# A nanobody against a halobacterial cupin domain-containing protein

The binder covers a patch of short strands and neighbouring loops on a cupin domain-containing protein from Halobacteria. This surface mixes charged side chains, hydrophobic ones and exposed backbone.

Target sequence: MRKARIEEIDSWMGPAGIKRPLTEALGTEDVAINYYELDPGESFAFGYHRHEGQEEVFYVLEGEATFETGEPRGGSESTSGGTASEDGEETVSAGEAVRFAPGEWQQGRNRGEGRVRALALGAPQESGETTILRECPDCGERTEQGIDRAGDADALVTRCVDCGAETGRFT

Starting nanobody sequence: QLQLVESGGGLVQAGGSMRLSCAASGFSVILAMGWHRQAPGKQRELVAKIKGDDTRYDDSVKGRFTISRDNTKNTVYLQMNSLKVEDTAVYYCAAGAYEEGLFFIYWGQGTQVTVSS

A model of the two together, with the target as the first chain:
């Protein structure tokens, strides 16, 4: 039996203001467990993405998260609407949960004015390959992203795999 | 310990040729490799990349540069022909690999290429 106090777990760098992995603290072997806090405008993920081999469940503890889903489609390249299909949105409020099957595209965000708190569970613990999409300013469309942590100790950078342009920076 | 080590840079006359090499070590599986460059006062930009049999080049180097890869040695090469003064830059080897399900980009230390007129 292992017990962990979430407040004592160090937060990891990424798109969420707080991400505290319980996986190592509890010694789980079959599931991955993360605690999240999102300030307004933040996201659980680096971009619109899918996990090849892992199902994922979000349980919202506080606030309201908006999850986009559905096959990626082209949008206006010069507007914030260059993301997922408008038909693929679900709002998940405190006390509710949502599941994404392996290979389903998704991204959860805090589009409200208050804080979101949530638990995320992944099974199996190993996610397989994760494909991340973000709008590339140089390509003018959504492209696959790689994570770059070399040369900047205090940030993670998303880069277009097609042209190398920086598309996001997360502390 | 993951490492990318570039070699082959230096000084060359315009119109000349140069071959860069980059050896990768400590990786279990490398999905893609490539070359980026950074000229003084500019951002790092893609020059060429190779993923499996698929190659891609920046328009400014098409027809002059050739990327190739030896998967048995985890080594990537950049053959640079018909070099121009504007090709002067630090050239960085890059490798893309999955780590804990995420696609990470790893970089070498860079090698200086200087093209004199």

Residues are numbered sequentially along each chain, not by an antibody scheme. Every structure and outcome here is a computed prediction rather than a laboratory measurement. Each round makes one or two replacements in the best design so far and is compared with it.

## Near the target's Glu129 and Thr130

Does L102I impair predicted binding to the target? Yes, severely. Leu102, in the binder's CDR3 loop, rests against the target's Thr130, whereas the variant cannot be placed reliably. Isoleucine branches closer to the backbone and may fit poorly here, but no contacts are available to confirm that. The starting design stays.

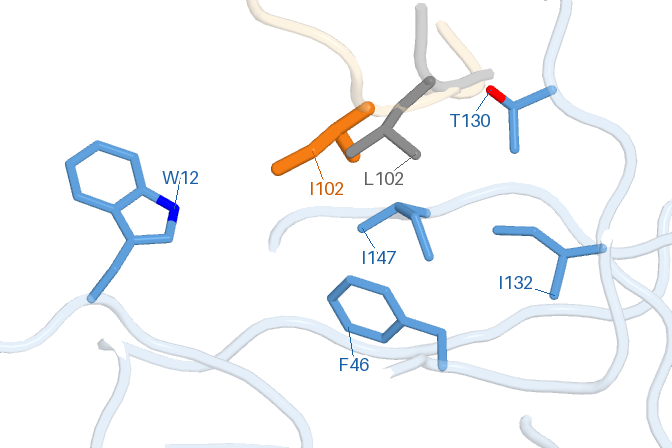
L102I, with the old side chain in gray, the new one in orange, and target residues including Thr130, Ile132 and Ile147 in blue. The close-ups each come from a single predicted structure, whose polar contacts are dashed; a bond that most other predictions lack is treated as absent in the text.

If we make Y98W and F103Y together, do we lose affinity? Yes, predicted affinity falls, and neither is kept. In CDR3, Tyr98 lies against the target's Glu129, while Phe103 touches its Val161 and forms a backbone hydrogen bond with its Ile147. Both replacements add bulk, but the variant's position is uncertain, and neither can be blamed alone.

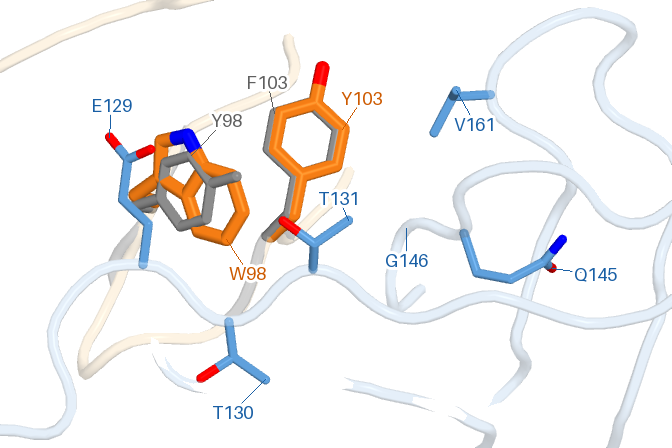
Y98W and F103Y, with target residues including Glu129, Gly146 and Val161.

Would swapping in the L31K variant improve our hit? Yes, it is a predicted improvement. Leu31 in CDR1 has no steady contact with the target, whereas lysine forms a salt bridge with the target's Glu129. A long, positive side chain probably puts an idle position to use beside this acidic loop. L31K is carried forward.

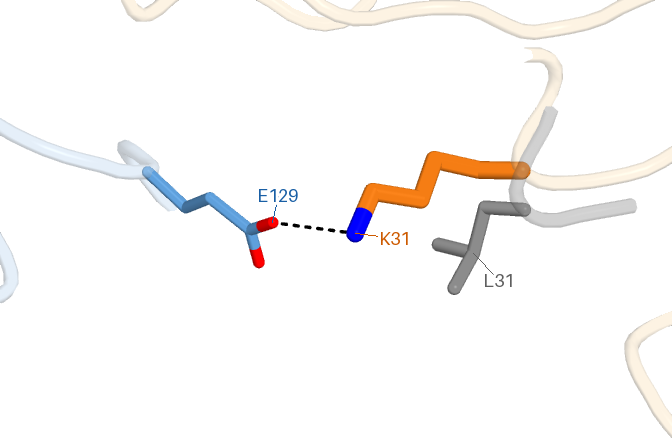
L31K, with the target's Glu129.

## Around the target's Arg149

Would the E99N variant outcompete the best design so far? No, it is predicted to lose. Glu99 in CDR3 forms a salt bridge with the target's Arg149, while the shorter, neutral asparagine finds no lasting partner. The missing charge pair is the likely cost, and Glu99 stays.

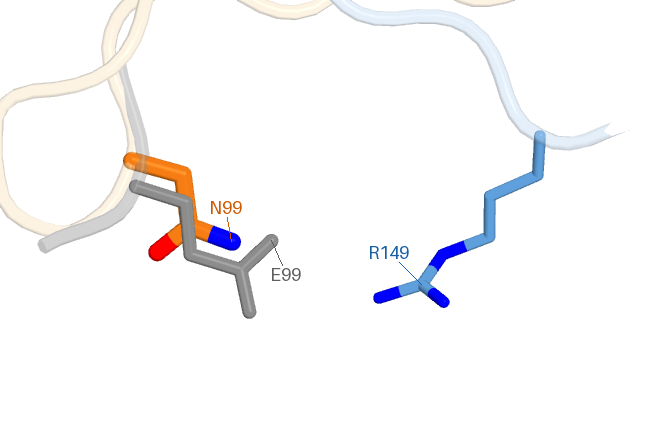
E99N, with the target's Arg149.

Does F104L strengthen the binder's hold? No, modelled binding gets much weaker. Phe104 in CDR3 lies against both Ile147 and Arg149 of the target, but leucine meets only Ile147. Being hydrophobic seems insufficient without the reach to span both residues. Phe104 is retained.

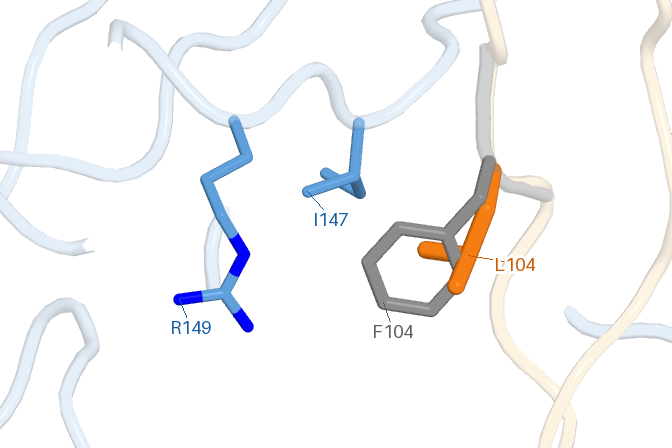
F104L, with the target's Ile147 and Arg149.

Do E99Y and G101I together impair binding? Yes, predicted binding is badly impaired, and both are dropped. Tyr99 loses the salt bridge to the target's Arg149. Ile101, also in CDR3, preserves glycine's backbone hydrogen bonding to the target's Thr130 and adds contact with its Ser127, but the binder's Phe103 no longer touches the target's Val161. The lost bridge probably contributes, though the two replacements' effects cannot be separated.

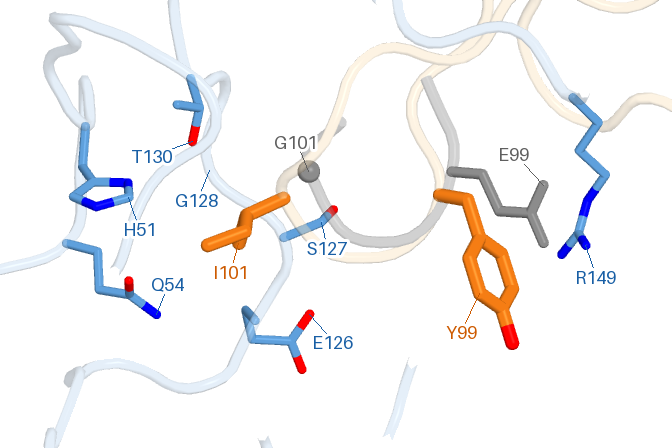
E99Y and G101I, with target residues including Ser127, Thr130 and Arg149.

If we make E99R, do we lose affinity? Yes, computed affinity falls. Arg99 makes no stable target contact, and the binder's Phe104 also loses its packing against the target's Arg149. Like charges may repel, but since neutral asparagine also does worse, the simplest inference is that this position benefits from a negative charge. Glu99 remains.

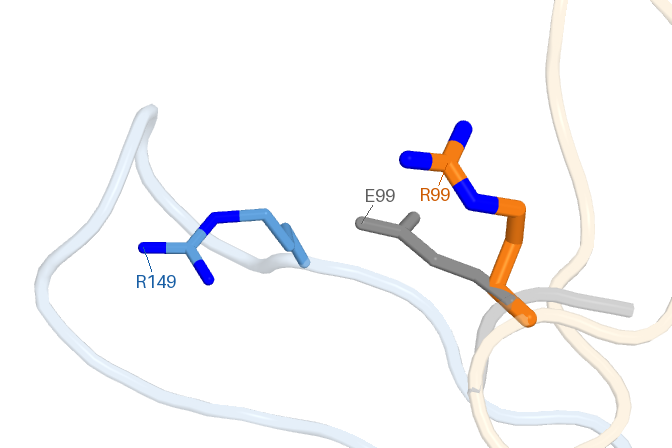
E99R, with the target's Arg149.

## Along the target's strand at Gly146 and Ile147

Would swapping the best design so far for the I105M variant improve our hit? No, it is a predicted setback. Ile105 in CDR3 touches the target's Gly146 and Arg159 and pairs with its Ile147 backbone. Methionine keeps the pairing and the Gly146 contact but loses Arg159. A new hydrogen bond from the binder's Tyr106 to the target's Arg149 apparently fails to compensate, and I105M is set aside.

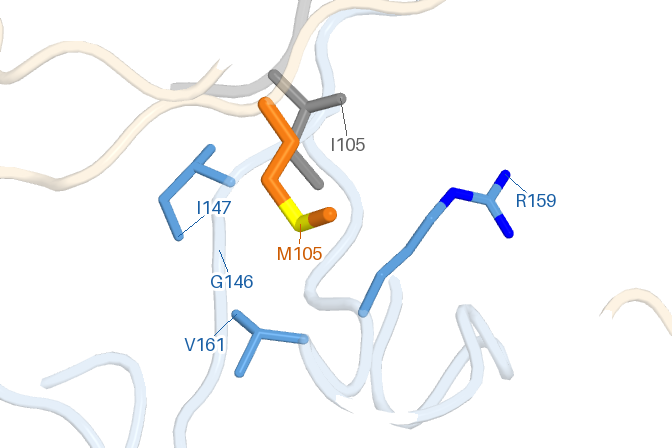
I105M, with the target's Gly146, Ile147, Arg159 and Val161.

Would the I105W variant outcompete the best design so far? Yes, it is expected to. Tryptophan preserves the backbone pairing with the target's Ile147 and the contacts with its Gly146 and Arg159, then extends over its Asp148, Val161 and Gly164. It also hydrogen-bonds to the Arg159 backbone, and the binder's Phe103 gains contact with the target's Gly146. The broad indole ring, with its NH donor, probably covers this surface better than isoleucine or slender methionine. I105W joins L31K.

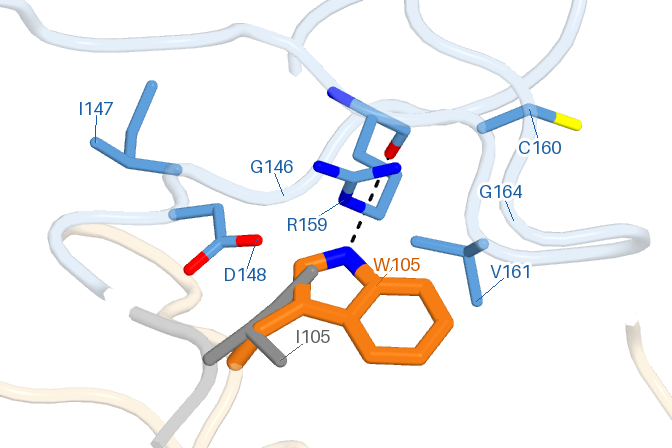
I105W, with target residues including Gly146, Asp148, Arg159, Val161 and Gly164.

With Trp105 in place, does F104L strengthen the binder's hold? No, predicted binding again gets much weaker. Leucine still touches the target's Ile147 and misses its Arg149, suggesting that better packing next door cannot make up for that gap. The replacement is discarded.

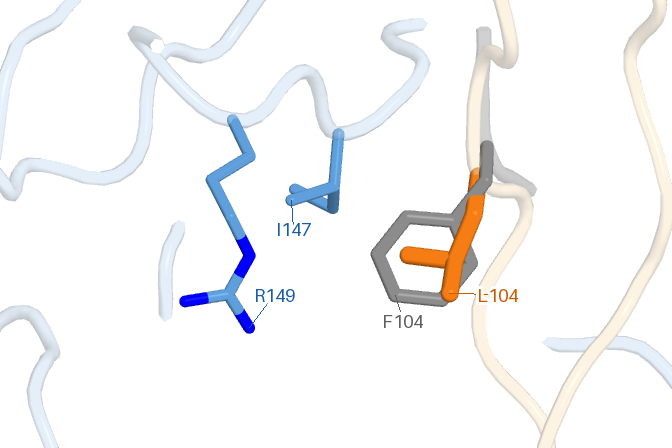
F104L, with Ile147 and Arg149 of the target.

Do F103Y and F104G together impair binding? Yes, modelled binding suffers greatly, and the binder sits differently on the target. Tyr103 keeps phenylalanine's contacts and adds a hydrogen bond to the target's Val161 backbone. Gly104 gives up the packing against the target's Ile147 and Arg149 and only grazes its Asp148 and Arg159. Harm from removing this side chain would agree with the leucine results, but this round does not isolate it. Neither replacement is kept.

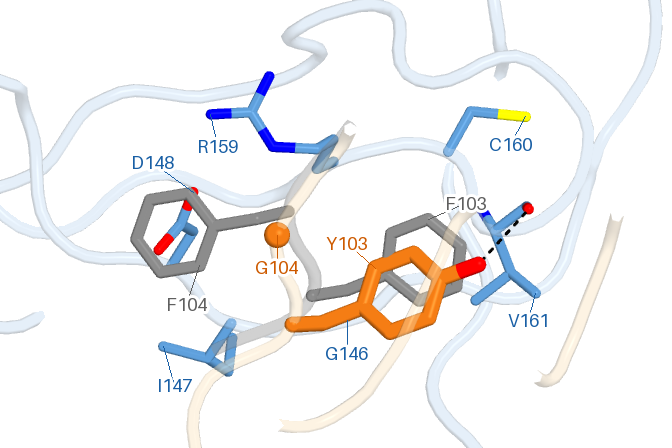
F103Y and F104G, with the old binder laid onto the new pose and target residues including Ile147, Asp148, Arg159 and Val161.

## Across the CDR3 footprint

If we make Y98K, do we lose affinity? Yes, predicted affinity falls sharply, so Tyr98 stays. Lysine trades tyrosine's packing against the target's Glu129 for a salt bridge with it. Meanwhile, the binder's Lys31 and Lys49 lose their bridges to the target's Glu129 and Asp162, respectively. The binder's Trp105 loses contact with the target's Asp148, although it and neighbouring Tyr106 gain contacts with the target's Arg149. Lys98 may simply compete with Lys31 for one partner while sacrificing a useful ring.

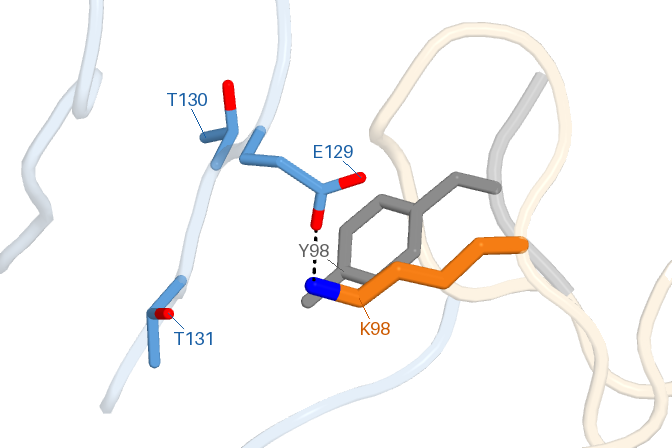
Y98K, with the target's Glu129, Thr130 and Thr131.

Would swapping in the F103I variant improve our hit? No, it is predicted to be a lateral change, and Phe103 stays. Isoleucine preserves the contacts with the target's Gly146, Val161 and Ile147 backbone and adds one with its Glu144. The binder's Lys31 switches its salt bridge from the target's Glu129 to Glu144, and Lys51 in CDR2 gains one with the target's Asp162. An aromatic ring therefore seems dispensable at position 103.

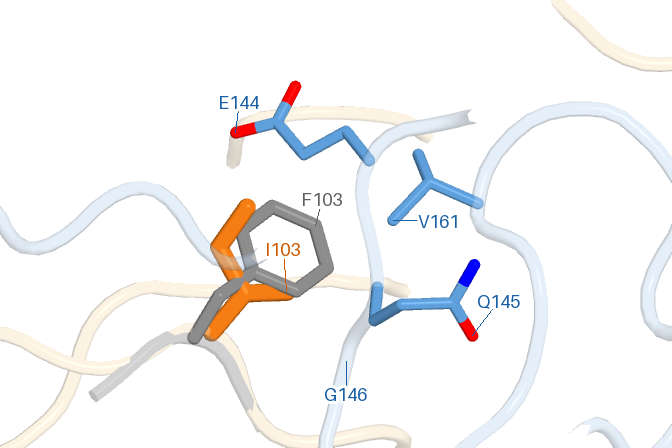
F103I, with the target's Glu144, Gln145, Gly146 and Val161.

Would a variant with T55I and F104M outcompete the best design so far? Yes, the prediction is that it would, and both are carried forward. Position 55 in CDR2 has no steady target contact before or after. Met104, long and flexible, reaches the target's Ile147 and Arg149 as phenylalanine does. Elsewhere, the binder's Lys51 and Trp105 gain packing against the target's Val161 and Ile147, respectively. The interface may settle more closely, but neither replacement can take the credit alone.

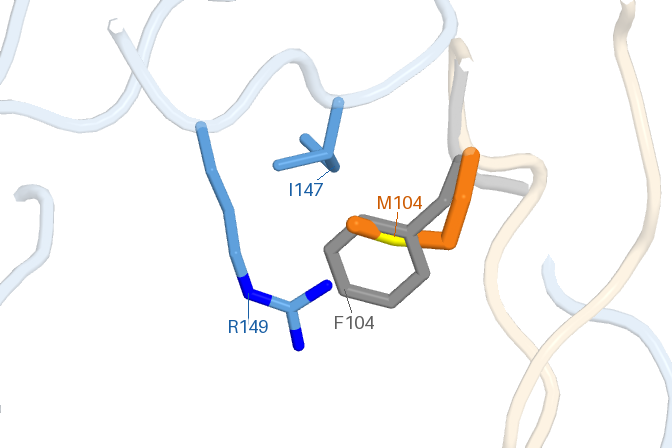
F104M, with the target's Ile147 and Arg149.

Do Y98D and L102F together strengthen the binder's hold? No, computed binding gets much weaker, and both are left out. By now Tyr98 both touches the target's Glu129 and hydrogen-bonds to its Glu144, while Leu102 rests on its Thr130. Aspartate might be repelled by those glutamates, and phenylalanine might be too bulky, but without a dependable pose these remain guesses.

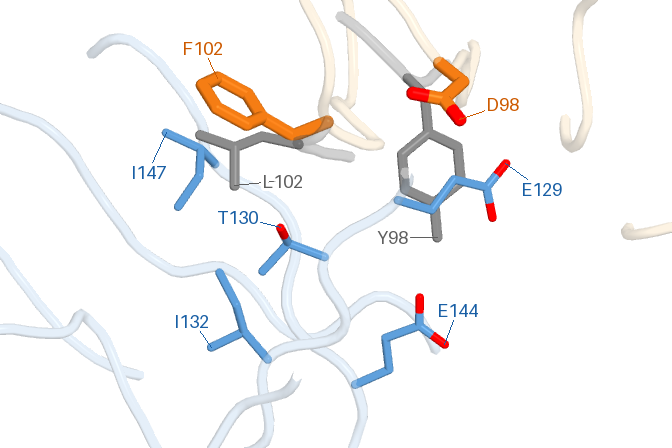
Y98D and L102F, laid onto the earlier design's pose, with target residues including Glu129, Thr130 and Glu144.

## The whole interface

The best design overall carries L31K, T55I, F104M and I105W. It is predicted to bind far better than the start, and its interface is modelled with confidence.

Final sequence: QLQLVESGGGLVQAGGSMRLSCAASGFSVIKAMGWHRQAPGKQRELVAKIKGDDIRYDDSVKGRFTISRDNTKNTVYLQMNSLKVEDTAVYYCAAGAYEEGLFMWYWGQGTQVTVSS

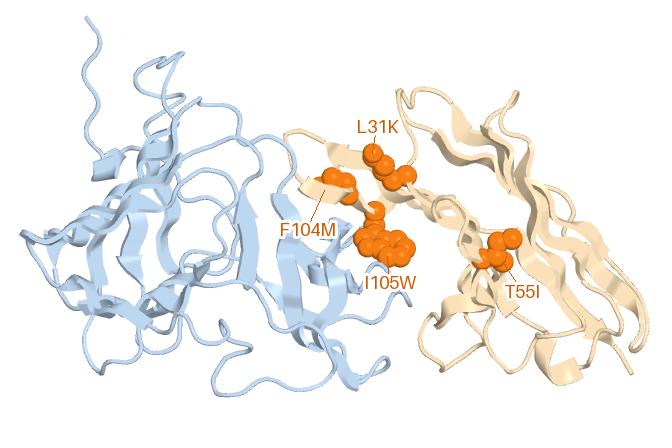
The final complex, with the target in pale blue, the binder in pale orange and the side chains that differ from the start as orange spheres.

The predictions favor a binder whose CDR3 backbone pairs with the target at two places: Gly101 with the target's Thr130, and positions 103 and 105 with its Ile147. Tryptophan is the best residue tried at 105. Position 104 needs a side chain that spans the target's Ile147 and Arg149, as methionine and phenylalanine do. Position 103 accepts phenylalanine or isoleucine, while 102 does best with leucine and 98 with tyrosine.

Around this core, the predictions favor complementary charges. The binder's Lys31, Lys49, Lys51 and Glu99 pair with the target's Glu129, Asp162, Glu144 and Arg149, respectively. They disfavor removing the acid at 99, shortening the side chain at 104, or placing isoleucine at 102, methionine at 105 or lysine at 98, where a new salt bridge comes at the expense of existing ones.